Researcher: A surface rich in lysine and arginine, with greasy side chains in between, asks a binder to reconcile charge with nonpolar fit. Ours belongs to the protein component of bacterial ribonuclease P, and the binder is a nanobody, numbered sequentially rather than by an antibody scheme.

Target: MLPRSHRLNKKQDIEKVFRFGRSVYVGNLGLRLAPNKLPVSRFTVVVSLKVSKKAVERNRLKRRLREILRQEIMPAVKNGIDGLILTQKPLLELSFDELKQQTITLFKKARLI

Starting binder: QVQLQESGGGLVQAGGSLRLSCAASGTIDSNSTTGWYRQAPGKERELVAGITRGGITEYADSVKGRFTISRDNAKNTVYLQMNSLKPEDTAVYYCAVLNFRYGGDIELDEYWGQGTQVTVSS

Modelled complex:
Amino acid sequence: MLPRSHRLNKKQDIEKVFRFGRSVYVGNLGLRLAPNKLPVSRFTVVVSLKVSKKAVERNRLKRRLREILRQEIMPAVKNGIDGLILTQKPLLELSFDELKQQTITLFKKARLI
Amino acid sequence: QVQLQESGGGLVQAGGSLRLSCAASGTIDSNSTTGWYRQAPGKERELVAGITRGGITEYADSVKGRFTISRDNAKNTVYLQMNSLKPEDTAVYYCAVLNFRYGGDIELDEYWGQGTQVTVSS
């Protein structure tokens, strides 16, 4: 679970990033990001019905990605960025370690770590 | 479903101008945003300019003051006026319509055009 100050959770803030942010992809994992005016970076994980119609599966993927963000990304991430973590159905089949490595690769590709 | 048709690309000398058009067919959500993105060889696709249905605009820093995005809602068309073109503006330019819905889970829809080449010679 991300600390409260690092959660991108307001509708208008999420919408701004989606509409005007730039995107980086590694396989079935994406990051859409835009500058914010805060001393910290904030993230939200998006797992839509297109990924799975089963809430249990969507919540598991969200939990796994949030834990990876907390453990591997937040300690090193560039500040001042709002980001959406974008997901596709094949991510449901990855092990935790595979998902972790793709997430790290994604953030390096985005030049945020 | 939304279908996008880009036009207006081409070859132009540095300092010249081009006007890109993105004509949309189908029903466009009132909360949608239309944007122009570009991708140069060996680089990632990046936002150039975006415009909401209500006319709110945003520009990449590299194009501010040179490019102007506008829309004609009656024609479902978005334009990108590109002035003072530089060789680094050379890229494939893509039009996109992005729909956002916020509820229980977040729903994101993206529609992309096929792209139009812009080449700026020195």

Modeller: Every structure and effect here is computed, with no experiment to confirm it. Each design is compared with the incumbent, the best so far.

Researcher: The binder's Ser32, in CDR1, has no lasting target contact. Does S32D make the binder stickier?

Modeller: No, less sticky in the prediction. Asp32 finds no partner, while the binder's Tyr102 loses its hydrogen bond to the target's Asn9 backbone. The contacts don't explain why.

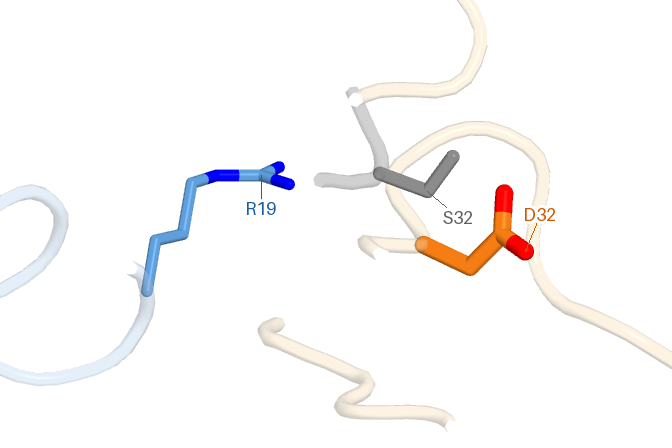
S32D near target Arg19, with the old side chain gray, the new one orange and the target blue. Each close-up shows one of several predicted models, with close polar atoms joined by dashes; the discussion ignores those that don't recur across predictions.

Researcher: In CDR3, Leu98 and Glu110 touch the target's Phe18, and Glu110 also pairs with its Arg32. Should I worry about L98V/E110R?

Modeller: Yes, binding is predicted to worsen greatly, with no reliable pose. Arginine may repel target Arg32 and valine may fall short of Phe18, but their effects can't be separated.

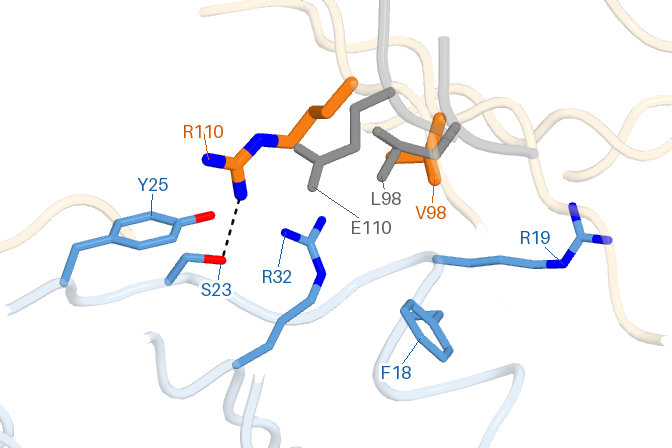
L98V/E110R with target Phe18, Arg19 and Arg32.

Researcher: CDR2's Gly50 makes no steady contact, while CDR3's Glu107 hydrogen-bonds to the target's Leu49 backbone. Would G50D/E107P be worth keeping?

Modeller: No, modelled binding declines steeply and the placement becomes uncertain. Proline cannot donate a hydrogen bond and restricts the loop, though aspartate could equally be crowding the glycine's site.

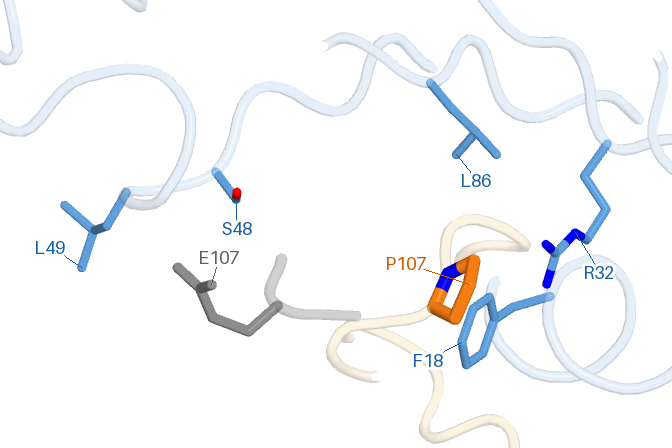
E107P laid onto the earlier pose, with target Ser48 and Leu49.

Researcher: Does L98F, enlarging the residue against target Phe18, make the binder stickier?

Modeller: No, predicted binding weakens. Phe98 meets target Arg32 instead, and the pose shifts, pulling the binder's Phe100 off target Lys11 and Ile14. The ring is probably too bulky here.

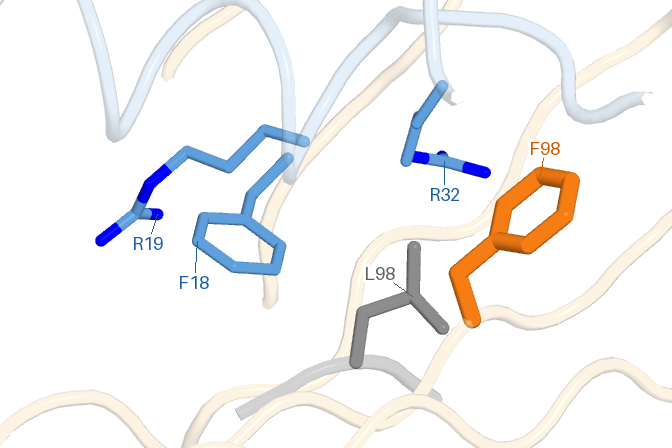
L98F with target Phe18, Arg19 and Arg32.

Researcher: CDR3's Tyr102 rests on target Lys11 and Ile14 and hydrogen-bonds to the Asn9 backbone. Could Y102T wreck binding?

Modeller: It is predicted to hurt. Thr102 keeps only Lys11, and the binder's Phe100 loses that lysine. A small polar side chain may cover this patch poorly.

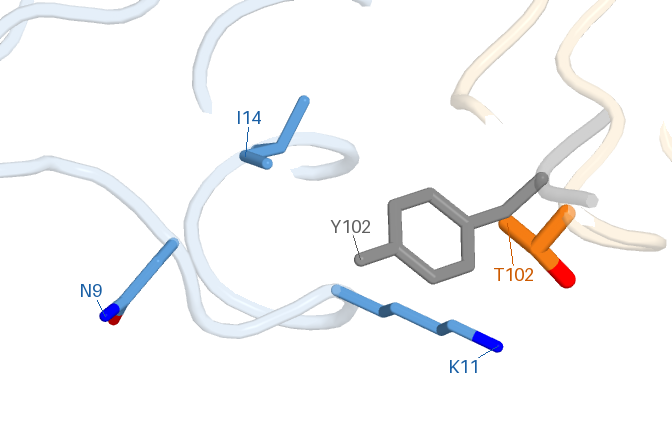
Y102T with target Asn9, Lys11 and Ile14.

Researcher: CDR3's Phe100 nestles among Lys11, Ile14, Glu15 and Phe18 on a target helix. Is F100W worth adopting?

Modeller: No, computed binding falls sharply, and no dependable pose emerges. The larger indole probably overfills a space that suits a phenyl ring.

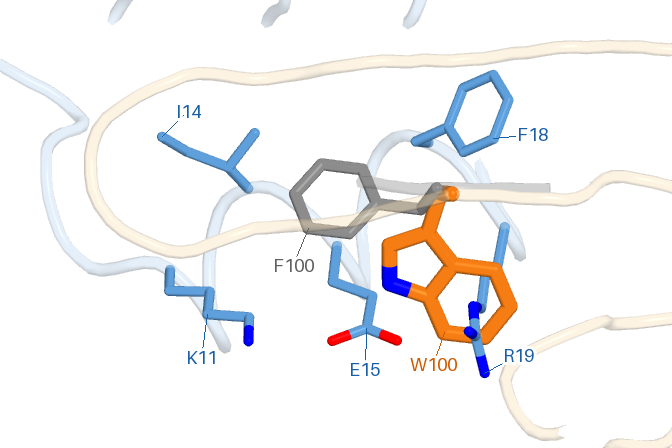
F100W laid onto the earlier pose, with target Lys11, Ile14, Glu15 and Phe18.

Researcher: Gly50 has no partner, and CDR3's Leu108 touches target Phe18 and Val46. Does G50V/L108T add stickiness?

Modeller: No, it is modelled as about equally sticky. Val50 reaches target Phe20, while Thr108 keeps Phe18 but loses Val46. The gain may offset the loss.

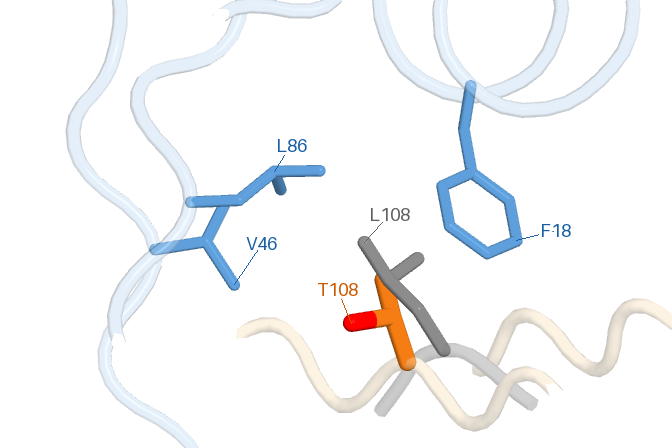
L108T with target Phe18, Val46 and Leu86.

Researcher: I'm worried about F100D, which changes the ring lying against the target's Ile14 and Phe18. Should I be?

Modeller: Yes, predicted binding is far worse, without a credible pose. Aspartate brings charge to a greasy spot beside target Glu15. Together with tryptophan, this suggests that both size and nonpolar character matter.

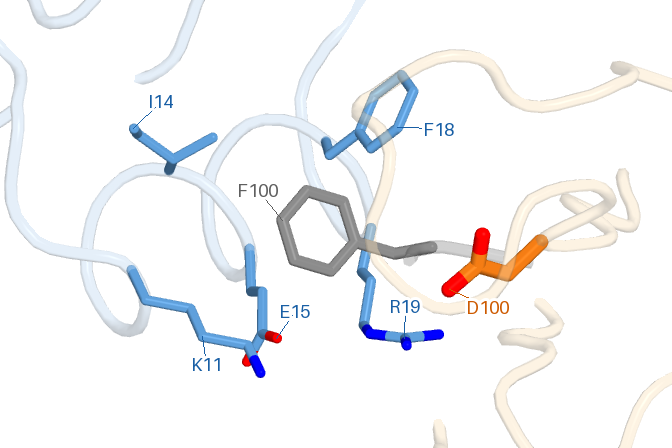
F100D with target Lys11, Ile14, Glu15 and Phe18.

Researcher: Ser32 is unengaged and Leu98 leans on target Phe18. Would S32L/L98D be worth keeping?

Modeller: Not especially; predicted binding barely changes. Leu32 stays unengaged, while Asp98 keeps Phe18 and forms a salt bridge with target Arg19. The binder's Arg53 also pairs with target Glu15, but the links to target Asn9 and Arg32 go, perhaps cancelling the gains.

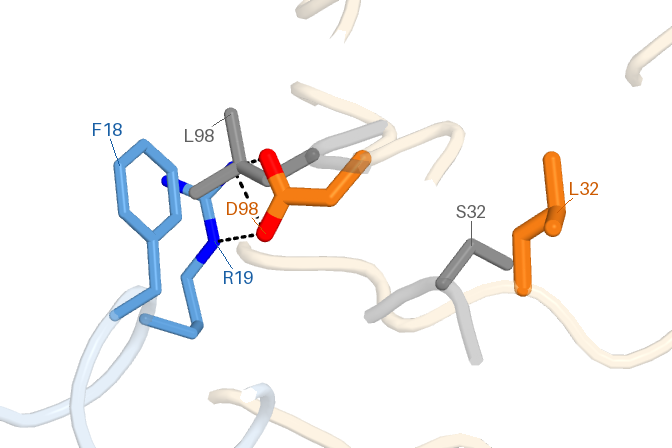
S32L/L98D with target Phe18 and Arg19, the old binder laid onto the new pose.

Researcher: CDR3's Ile106 sits against the target's Ile14. Does I106N make the binder stickier?

Modeller: No, far less sticky by prediction, and its position is unresolved. An amide likely pays to shed water against a hydrocarbon that offers no hydrogen bond in return.

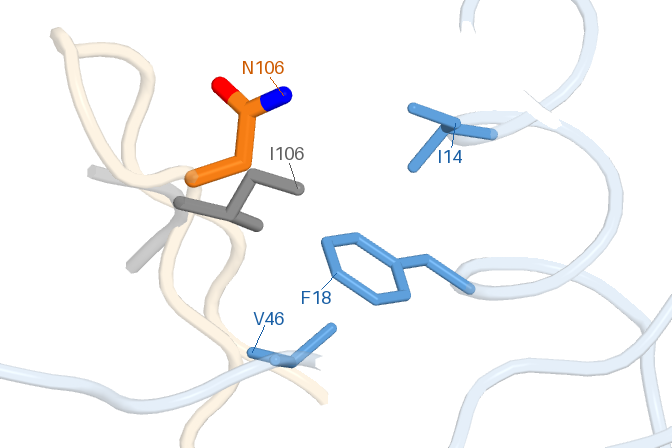
I106N with target Ile14, Phe18 and Val46.

Researcher: Y102V replaces the tyrosine spanning target Asn9, Lys11 and Ile14. Is that cause for worry?

Modeller: No, it seems to leave modelled binding alone. Like threonine, valine retains only Lys11, so the hydrogen bond looks dispensable. Its greasier surface may help, and the binder's Phe100 stays on Lys11 this time.

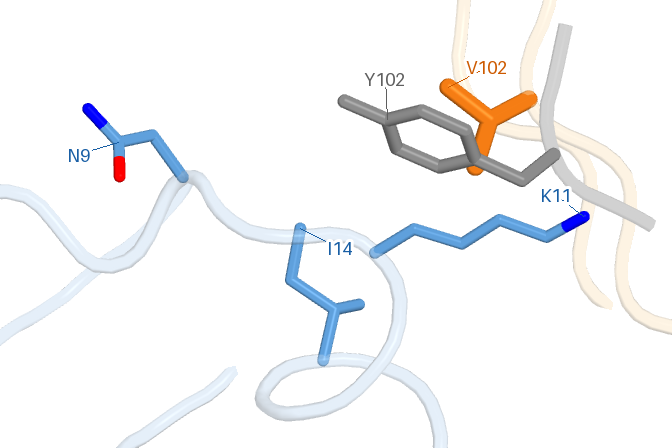
Y102V with target Asn9, Lys11 and Ile14.

Researcher: Would S32R, at that noncontacting CDR1 serine, be worth adopting?

Modeller: Not especially; computed binding holds level. The arginine finds no partner, although the binder's Tyr37 gains a hydrogen bond to the target's Arg19 backbone. Nothing tried at this position engages the target.

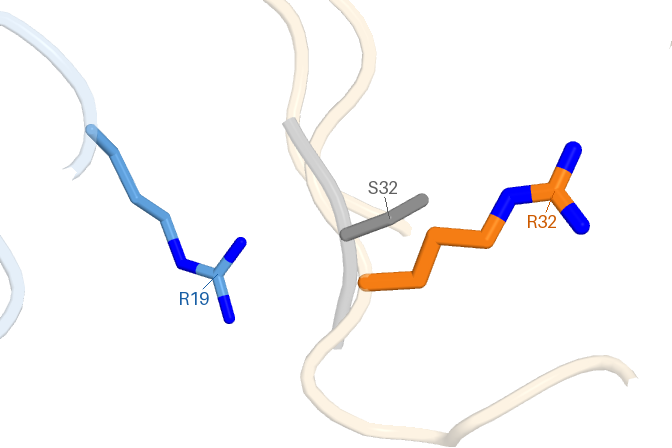
S32R near target Arg19.

Researcher: Glu110 touches target Phe18 and pairs with target Arg32. Does E110Q make things stickier?

Modeller: No, less sticky in the model. Gln110 loses both contacts, though its backbone hydrogen-bonds to target Lys50. Glutamine seemingly gives up the charge without adding useful packing.

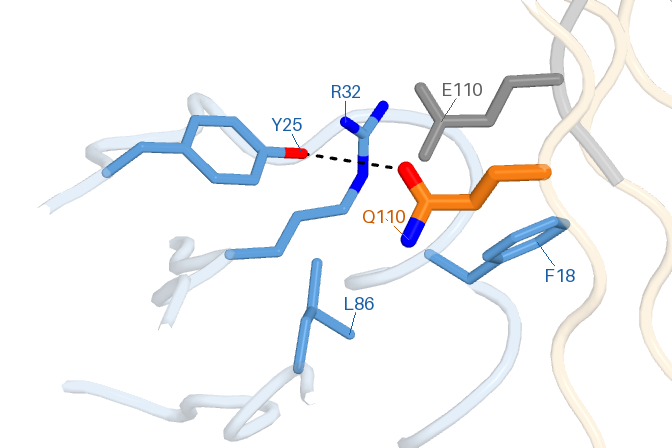
E110Q with target Phe18, Tyr25 and Arg32.

Researcher: CDR2's Glu58 has no steady contact, and CDR3's Asp105 forms a salt bridge with target Lys62. Should E58K/D105K worry me?

Modeller: Yes, binding is predicted to worsen, and the pose is unreliable. Added lysines plausibly repel this basic surface, but neither edit can be blamed individually.

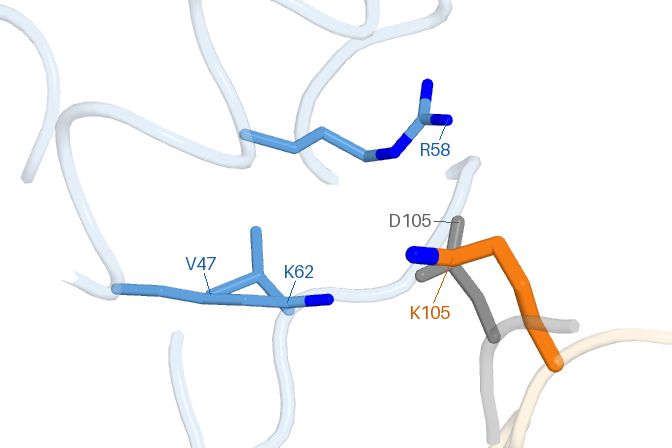
D105K with target Val47, Arg58 and Lys62.

Researcher: Would E58D alone, shortening that unpaired glutamate, be worth keeping?

Modeller: No, predicted binding drops heavily, with no trustworthy pose. The charge is unchanged, so reach may matter, but the incumbent's contacts don't account for it.

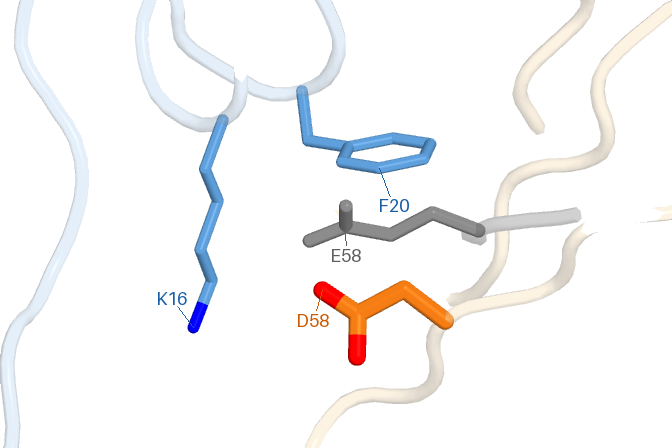
E58D with target Lys16 and Phe20.

Researcher: Leu108 touches target Phe18 and Val46, and Glu110 touches target Phe18 and Arg32. Does L108Y/E110W make the binder stickier?

Modeller: Yes, stickier in the prediction, and it becomes the incumbent. Tyr108 keeps both contacts and adds a backbone hydrogen bond to target Lys50. Trp110 retains Phe18 without the salt bridge. Broad rings around Phe18 may more than repay the lost charge, though the credit belongs to the pair.

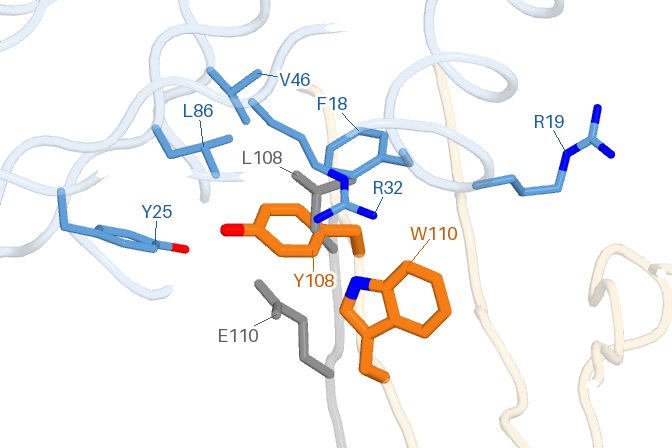
L108Y/E110W with target Phe18, Arg32 and Val46.

Researcher: In this incumbent, CDR2's Thr52 has no lasting contact. Might T52I damage binding?

Modeller: No, it should enhance predicted binding, and it is carried forward. Ile52 lies against target Arg19, probably covering the hydrocarbon stretch of that side chain.

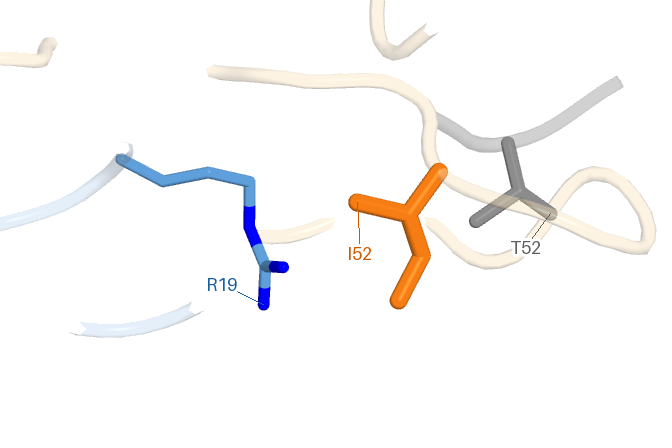
T52I with target Arg19.

Researcher: Which design is best overall?

Modeller: The one carrying T52I/L108Y/E110W, which has a confidently modelled interface and is predicted to bind far better than the start.

Final binder: QVQLQESGGGLVQAGGSLRLSCAASGTIDSNSTTGWYRQAPGKERELVAGIIRGGITEYADSVKGRFTISRDNAKNTVYLQMNSLKPEDTAVYYCAVLNFRYGGDIEYDWYWGQGTQVTVSS

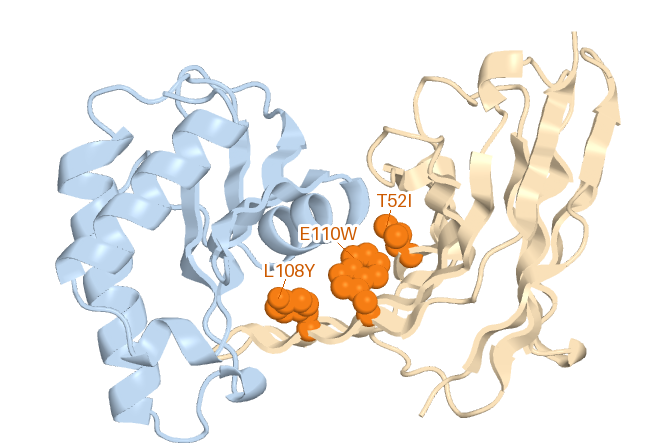
The final complex, target pale blue and binder pale orange, with changed side chains as orange spheres.

Researcher: What does this target want from a binder?

Modeller: The predictions favor nonpolar cover over the target's Ile14, Phe18 and Val46, supplied by CDR3: phenylalanine at 100, isoleucine at 106, and Tyr108 together with Trp110. Leucine suits 98, and the binder's Tyr102 can give way to valine. In CDR2, they favor isoleucine at 52 against target Arg19, and glutamate at 58, which in the final complex pairs with Arg19 and touches target Phe20.

Around that core, the binder's Asp105 meets target Arg58 and Lys62, Asp109 meets target Lys50, and Glu107 holds the target's Leu49 backbone, though none is tested alone. The predictions argue against bigger rings at binder positions 98 and 100, polar replacements at 100 and 106, shortening Glu58, and combinations that turn acidic residues basic. Nor is adding an acid enough, even on so basic a target, when it has no partner within reach.